Side-chain changes in a nanobody designed against an Acidithiobacillales globin

The target was a globin from Acidithiobacillales. The modelled site combined a face of its C-terminal helix with parts of neighboring helices and loops. The binder was a nanobody (VHH).

Target sequence: MEQVSPPKRRLEPLCEKITLPVIRAVVDDFYNRIQHHPTLAEPFSIVQDWELHKDRLVHYWWTVSGGLPYKDYRYALGDKHAPLGITHSLVDDWLALFHETMLDHMDADMARRWHGMAAGIGESLRLMFAPR

Starting nanobody sequence: EVQLVESGGGVVQPGRSLRLSCAASGFTFDIFYDHWVRQAPGKGLEWIGYIDIDGVENYNPSLKSLVTISRDDSTNTLYLQMNSLRAEDTAIYYCARVTIIWDDDGGFHYKGSWGKGTLVTVSS

Predicted structure:
Amino acid sequence: MEQVSPPKRRLEPLCEKITLPVIRAVVDDFYNRIQHHPTLAEPFSIVQDWELHKDRLVHYWWTVSGGLPYKDYRYALGDKHAPLGITHSLVDDWLALFHETMLDHMDADMARRWHGMAAGIGESLRLMFAPR
Amino acid sequence: EVQLVESGGGVVQPGRSLRLSCAASGFTFDIFYDHWVRQAPGKGLEWIGYIDIDGVENYNPSLKSLVTISRDDSTNTLYLQMNSLRAEDTAIYYCARVTIIWDDDGGFHYKGSWGKGTLVTVSS
């Protein structure tokens, strides 16, 4: 049997270590916390259907972390949020809250790994909304 | 270390199209997002869009109908196609790559690389 090795530039499939149920639990919890957060609640107040939003983000984190797509939807970072005045400090708050949420659902090493990936995605968000 | 060099800028008449290139070199294998960003005279930076390693595109909604981003992986070259150019499109155009790098200890870190920019002037 000849196996096709993954390209060296592909991430190890972190999704298999975290698992989809845990990704869902973190996303659900995180976005509930956002709705009550002193600085993050306002930018997210435009979300009309939180359950759809959460479903899309679960799929996003699954695929970015190496999982096979199971929805036809491909989430684009900040597509609908470009005019919201997102700042570097909001990205900082977002990353901090996300990390705190992860720590309530997994061990610190796994949270560190996912948070590190999220921080890299946060750099793209800074370019999208608050380019230097 | 990734190095990015933009080209294709110059003076172009209103209503015309222009394709900018961004040649990437100094390669590492990770997740990345390739962005185009511009700066008009006297203005702040404006994000145009990105294309990721898997080819998923995302655009600034205000520019979405005017621009297309693509990448040729065989030459490691990023492109920005701009159509129906107007005077307000005069700017220095930059490409940037944000890379998420897998560390051997199971962690990740990130790196941003920017080109030096190419000037586009839209003038009669």

All structures and outcomes were computed, with each verdict resting on a predicted interface and none on an experiment. Residues were numbered sequentially along each chain, without an antibody numbering scheme. Each candidate was made from and compared with the baseline, meaning the best design up to that point.

In the starting model, nanobody CDR1 residues Y33 and H35 hydrogen-bonded to target Y60 and S124, respectively. CDR2 lay along the target loop from R74 to L77, CDR3 followed the target helix from R113 to E123, and framework residues W47 and W114 rested against target L127.

1. V56D in CDR2 and Y110E in CDR3 were together disfavored by the calculation. In the baseline, V56 lay against target R74, while Y110 covered target A119, G120 and E123 and hydrogen-bonded to E123. The candidate could not be placed reliably on the globin. Trading an aromatic ring for a negative charge beside E123 may have been costly, but the two changes were not separated.

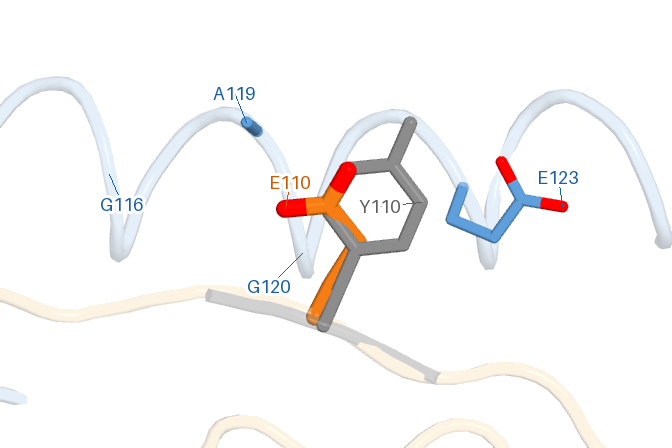
Nanobody change Y110E near target G116, A119, G120 and E123, with the old side chain in gray, the new one in orange and target residues in blue. The close-ups each come from a single predicted structure, whose polar contacts are dashed; only those that persist from model to model count as bonds in the text.

2. I31F in CDR1 was predicted to strengthen binding greatly. I31 had touched target L11, whereas F31 settled against target V64, suggesting that the larger ring reached a more useful hydrophobic patch. Nanobody F29 and V98 gained contacts, while CDR3 gave up some with target L11, L14 and R113. This candidate became the baseline.

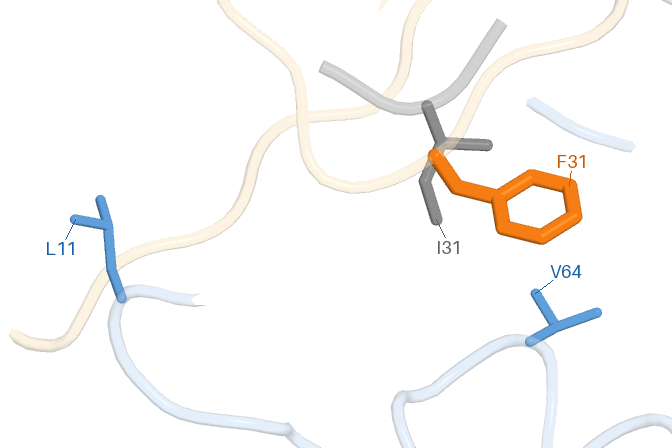
Nanobody change I31F with target L11 and V64.

3. Predicted affinity increased with N58D in CDR2 and G106A in CDR3. D58 kept the asparagine's contact with target A76 and its hydrogen bond to the L77 backbone, and added one to the G78 backbone. A carboxylate plausibly suited the backbone NH groups of this loop. Position 106 made no consistent contact in either form, although nearby nanobody D104 gained a salt bridge to target R112. Neither change could be credited alone, and both were carried forward.

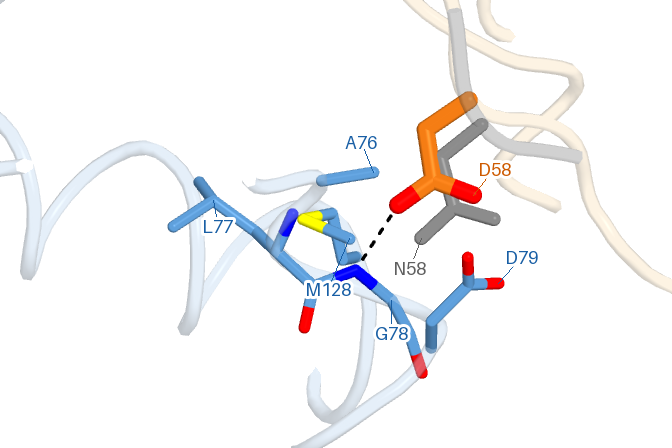
Nanobody change N58D beside target A76, L77, G78, D79 and M128.

4. Y33A in CDR1 with V98G in CDR3 underperformed in silico by a wide margin. Y33 had hydrogen-bonded to target Y60 and contacted L77, I121 and S124, and V98 had rested on target G120 and E123. No reliable binding arrangement emerged for the candidate. Truncating both side chains probably removed too much packing surface, and glycine may also have loosened the base of CDR3.

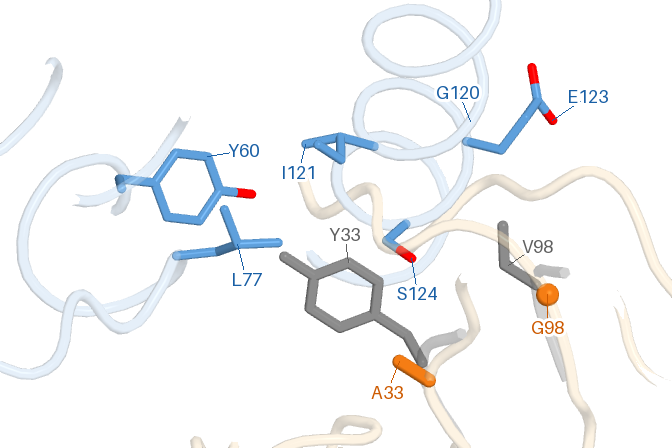
Y33A and V98G laid onto the earlier design's pose, with target Y60, L77, G120, I121, E123 and S124.

5. D30S in CDR1 left predicted affinity essentially unchanged. D30 had contacted target L11, hydrogen-bonded to its backbone and used its own backbone to bond to target R9, whereas S30 only grazed L11. Salt bridges from nanobody D54 and D103 to target R9 and R10 also disappeared, while nanobody W102 gained contact with target E12. These polar links near the target's N-terminus seemed to offer little net benefit. The baseline kept D30.

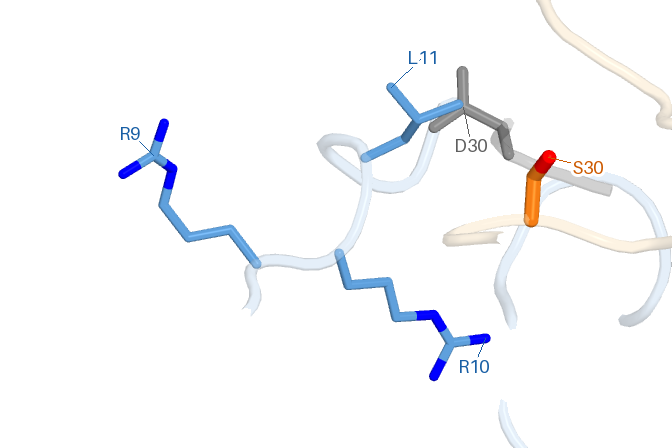
Nanobody change D30S with target R9, R10 and L11.

6. Y33W in CDR1 combined with D54I in CDR2 was predicted to weaken binding. W33 lay against target G120, I121 and S124, but lacked the tyrosine's contacts with Y60 and L77. D54 had formed a salt bridge with target R9 and a backbone hydrogen bond to target R74, while I54 made no lasting contact. Either change could have contributed, and neither was retained.

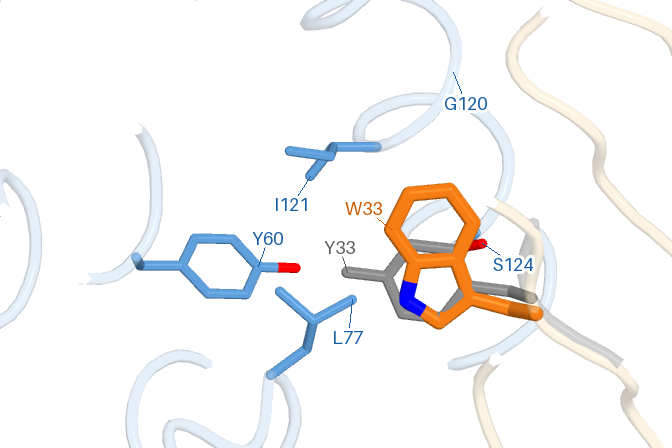
Nanobody change Y33W among target Y60, L77, G120, I121 and S124.

7. With V56E alone in CDR2, predicted affinity decreased sharply. Valine had contacted target R74 and A76. Glutamate kept only the R74 contact and formed no salt bridge despite the opposite charges, and nanobody L45, D54 and W102 each lost a contact elsewhere. The position appeared to prefer compact nonpolar packing to an acidic group, consistent with candidate 1.

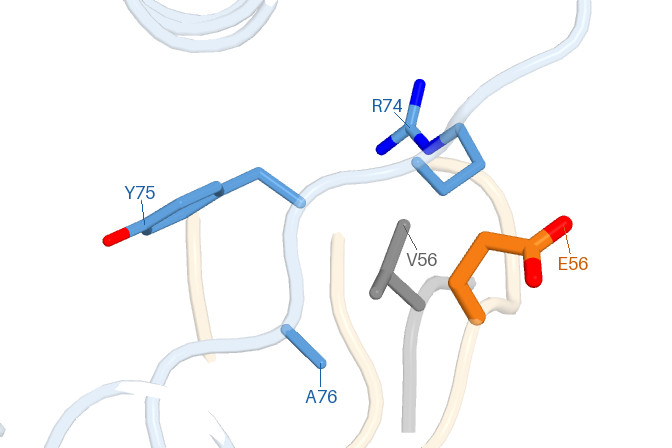
Nanobody change V56E beside target R74, Y75 and A76.

8. F31N in CDR1 and I100L in CDR3 were strongly disfavored by the calculation. F31 had rested on target V64 and I100 on target M117 and G120, but the candidate's placement was too uncertain to assign new contacts. Asparagine removed a hydrophobic ring and leucine altered the branching of a side chain against the helix, so either could have spoiled the fit.

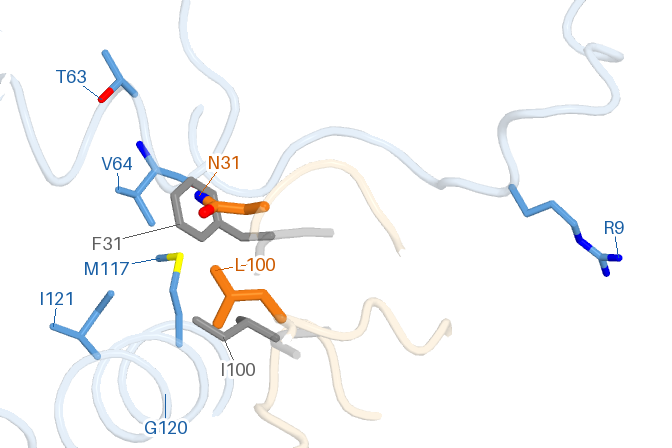
Nanobody changes I100L and F31N with target R9, T63, V64, M117, G120 and I121.

9. E57D in CDR2 together with D104G in CDR3 was predicted to weaken binding substantially. E57 had only brushed target A76, and D57 had no regular partner. D104 had formed salt bridges with target R112 and R113, despite lying near the like-charged D109, and G104 scarcely reached either arginine. Lost charge pairing seemed the likelier cause, although D104G was not tested alone.

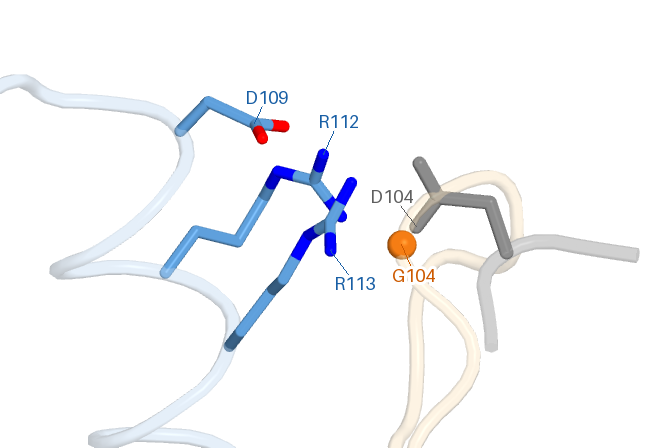
Nanobody change D104G near target D109, R112 and R113.

10. The single change H35N in CDR1 underperformed markedly in silico. Histidine had hydrogen-bonded to target S124 while fitting against S124 and L127, and with asparagine no dependable complex was predicted. Asparagine can also form hydrogen bonds, so the ring's reach and shape probably mattered along with its polarity.

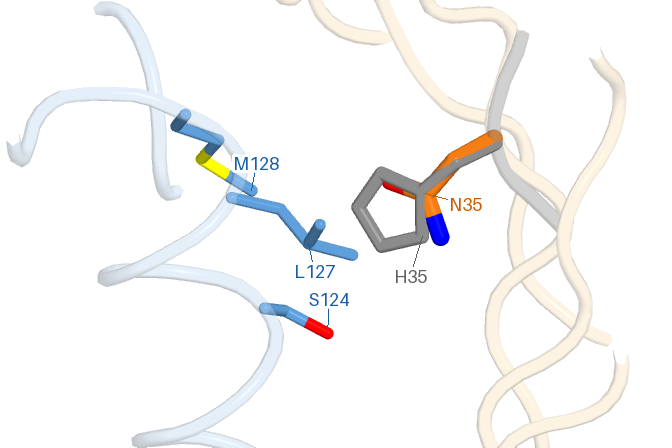
Nanobody change H35N with target S124, L127 and M128.

11. Predicted affinity decreased greatly with I53E and E57M, both in CDR2. I53 had made glancing contact with target R9, whereas E53 lay against target K8 and formed a salt bridge with it. M57 lost the marginal contact of E57 with target A76. Nanobody Y33, D54 and D58 each lost an interaction too, so the new charge pair apparently failed to offset wider disruption.

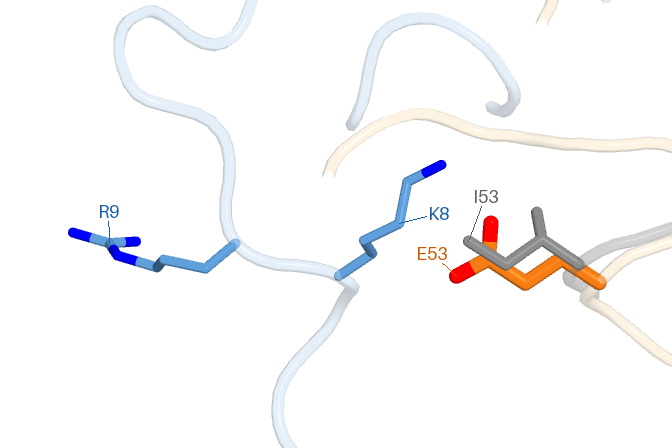
Nanobody change I53E beside target K8 and R9.

12. The CDR1 reversion F31I, paired with D58K in CDR2, was heavily disfavored by the calculation. I31 touched target V64, as F31 had, and also L11. K58 contacted target L77, G78 and M128 and formed a salt bridge with D79, but lacked the aspartate's hydrogen bonds to the loop backbone. Nanobody W102 lost contacts while F108 gained some. Candidate 2 suggested that removing the phenyl ring explained part of the decline, leaving the lysine's share unknown.

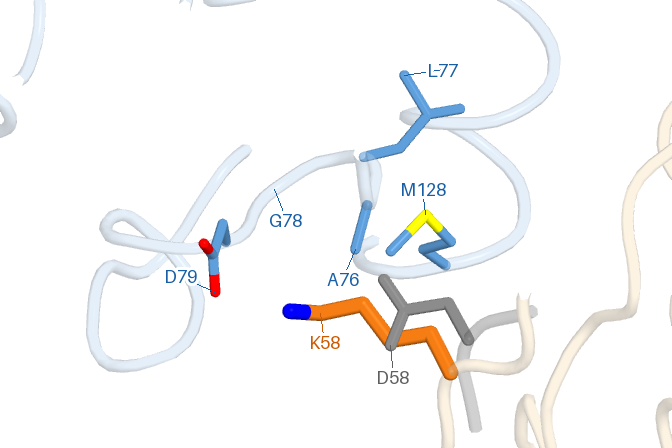
Nanobody change D58K with target A76, L77, G78, D79 and M128.

13. F31D and D58W, at the same two positions, were predicted to weaken binding severely. The baseline's contacts with target V64 and the A76 to G78 loop gave way to a model with no trustworthy orientation. A charge facing nonpolar V64 and a bulky indole against the loop backbone were both plausible liabilities.

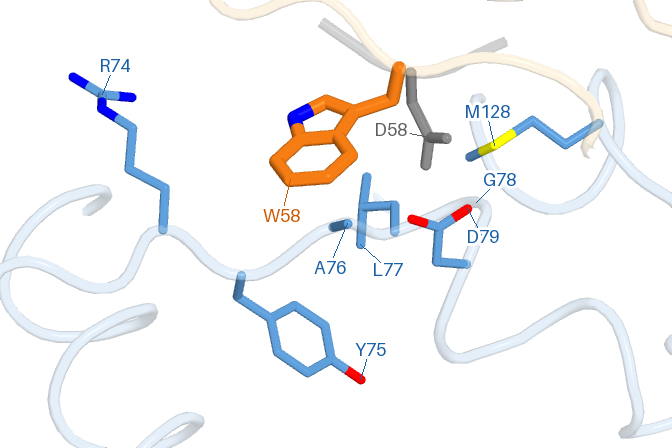
Nanobody change D58W with target R74 through D79 and M128.

14. D54I in CDR2, this time alone, greatly underperformed the baseline in silico. The salt bridge to target R9 and the backbone hydrogen bond to target R74 were replaced by a faint R74 contact. Nanobody D103 and D104 also lost salt bridges to target R10 and R112. Aspartate may have supported the shape of the CDR2 turn as well as supplying charge. The contacts did not explain why candidate 6, which also carried D54I, suffered less.

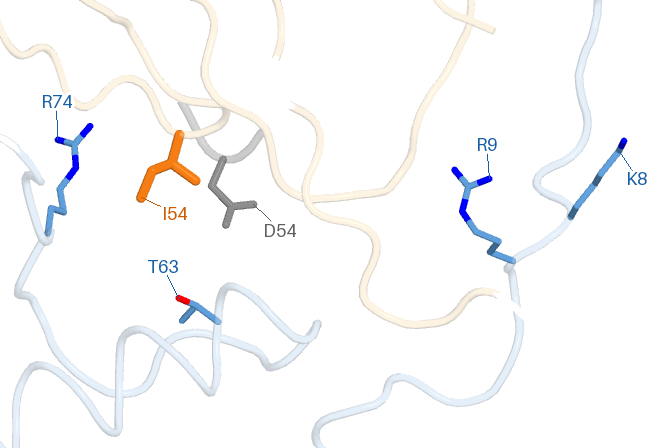
Nanobody change D54I near target K8, R9, T63 and R74.

15. Y33I in CDR1 with V98I in CDR3 outperformed the baseline in silico. I33 lost the hydrogen bond to target Y60 and only skimmed Y60, L77, I121 and S124. I98 kept the valine's contact with target G120 but not E123. Elsewhere, nanobody W102 gained contact with target G66, and D54 lost its salt bridge to target R9. These contacts did not readily explain the gain, although both positions retained hydrophobic bulk, unlike in candidate 4. Both changes entered the baseline.

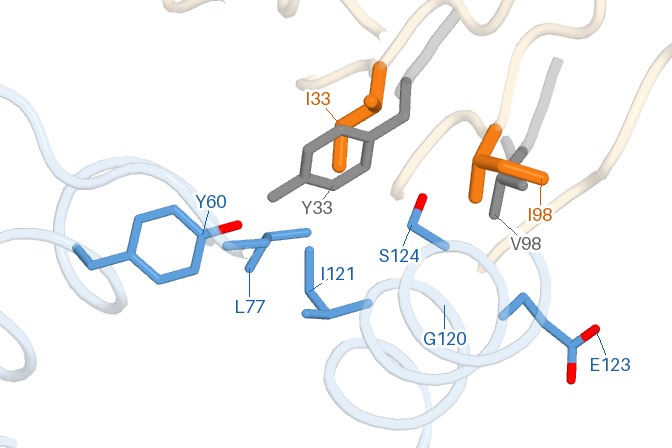
Nanobody changes Y33I and V98I with target Y60, L77, G120, I121, E123 and S124.

16. F29Y in CDR1 and D58S in CDR2 were together neutral in the calculation. Y29 preserved the phenylalanine's contact with target P7 and extended to K8 and R9. In this baseline D58 hydrogen-bonded to the backbone of target G78, whereas S58 bonded to that of L77. A small polar residue may have sufficed there, or the two changes may have offset each other. Neither was carried forward.

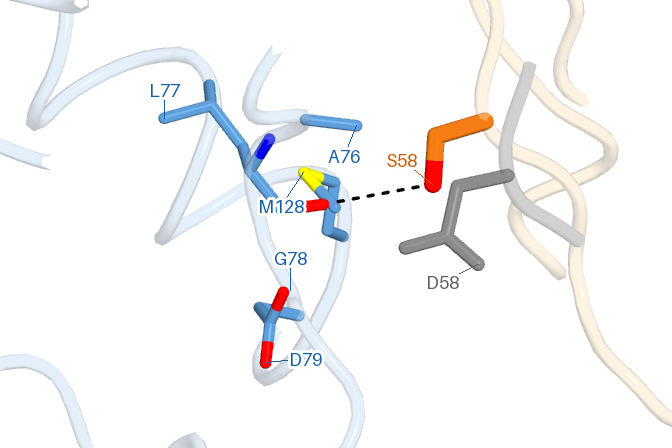
Nanobody change D58S beside target A76, L77, G78, D79 and M128.

17. F29L in CDR1 and D103L in CDR3 produced a large decrease in predicted affinity. F29 had rested on target P7, while L29 hardly reached target R9, and position 103 had no persistent contact before or after. The nanobody shifted, bringing its F32 onto target M117, G120 and I121 but separating F31 from target V64 and V56 from target A76. The ring at 29 may have helped orient CDR1, although an indirect effect of D103L remained possible.

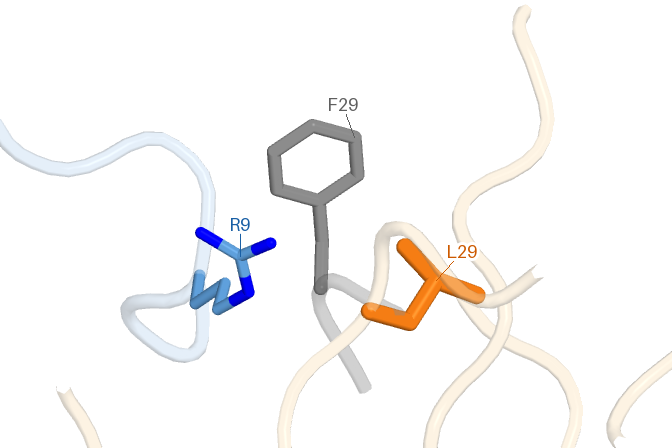
Nanobody change F29L near target R9, with the old binder laid onto the new pose.

18. Y110F in CDR3 was strongly disfavored by the calculation. Both rings contacted target A119, G120 and E123, so local packing did not explain the result. However, the nanobody moved, with its F31, I53 and D54 engaging target R9 and its W102 leaving target P13, S65 and G66. The hydroxyl may have helped set the orientation, although the hydrogen bond to E123 seen in the starting model was not evident in this baseline.

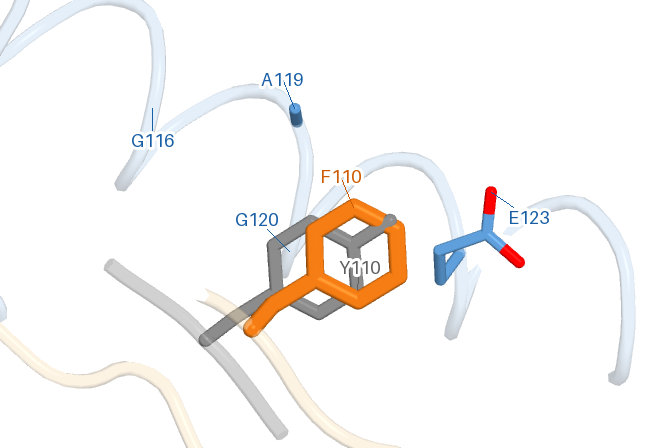
Nanobody change Y110F with target G116, A119, G120 and E123.

The best design overall was candidate 15, which carried I31F, Y33I, N58D, V98I and G106A. It far outperformed the starting nanobody in silico, and its interface was predicted with confidence.

Final nanobody sequence: EVQLVESGGGVVQPGRSLRLSCAASGFTFDFFIDHWVRQAPGKGLEWIGYIDIDGVEDYNPSLKSLVTISRDDSTNTLYLQMNSLRAEDTAIYYCARITIIWDDDAGFHYKGSWGKGTLVTVSS

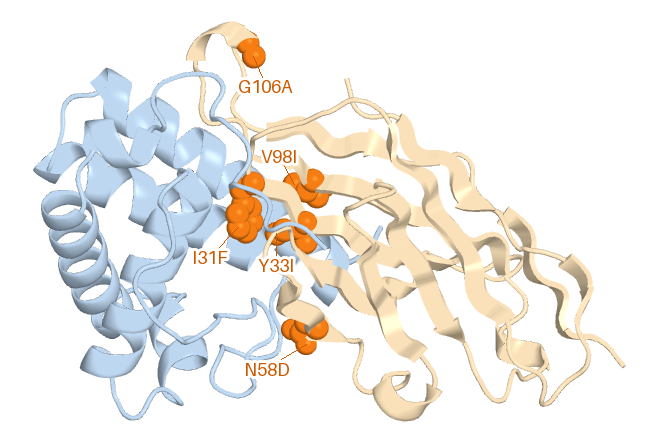
The whole final complex, with the target in pale blue, the nanobody in pale orange and side chains that differ from the start as orange spheres.

Overall, the predictions favored a binder that covered the globin's helices with hydrophobic side chains and placed polar groups at specific points. Single changes gave the clearest support to phenylalanine at nanobody position 31 against target V64, histidine at 35 against S124 and L127, valine at 56 against R74 and A76, tyrosine at 110 over A119, G120 and E123, and aspartate at 54.

Paired changes pointed more tentatively to an aromatic ring at 29 near target P7, a small hydrogen-bonding residue at 58 facing the L77 and G78 backbone, isoleucines at 33 and 98, and aspartate at 104 beside target R112 and R113. In the final model, nanobody I100 and W102 added packing around target V64, and framework V37, W47 and W114 covered target L127, though none was varied alone.

The predictions disfavored glutamate at 56, isoleucine at 54, asparagine at 35 and loss of the hydroxyl at 110, along with candidates that made 31 polar or truncated both 33 and 98. New salt bridges to target K8 or D79 did not rescue the candidates that formed them, so preserving the fit of the established contacts appeared to matter more than adding charge pairs.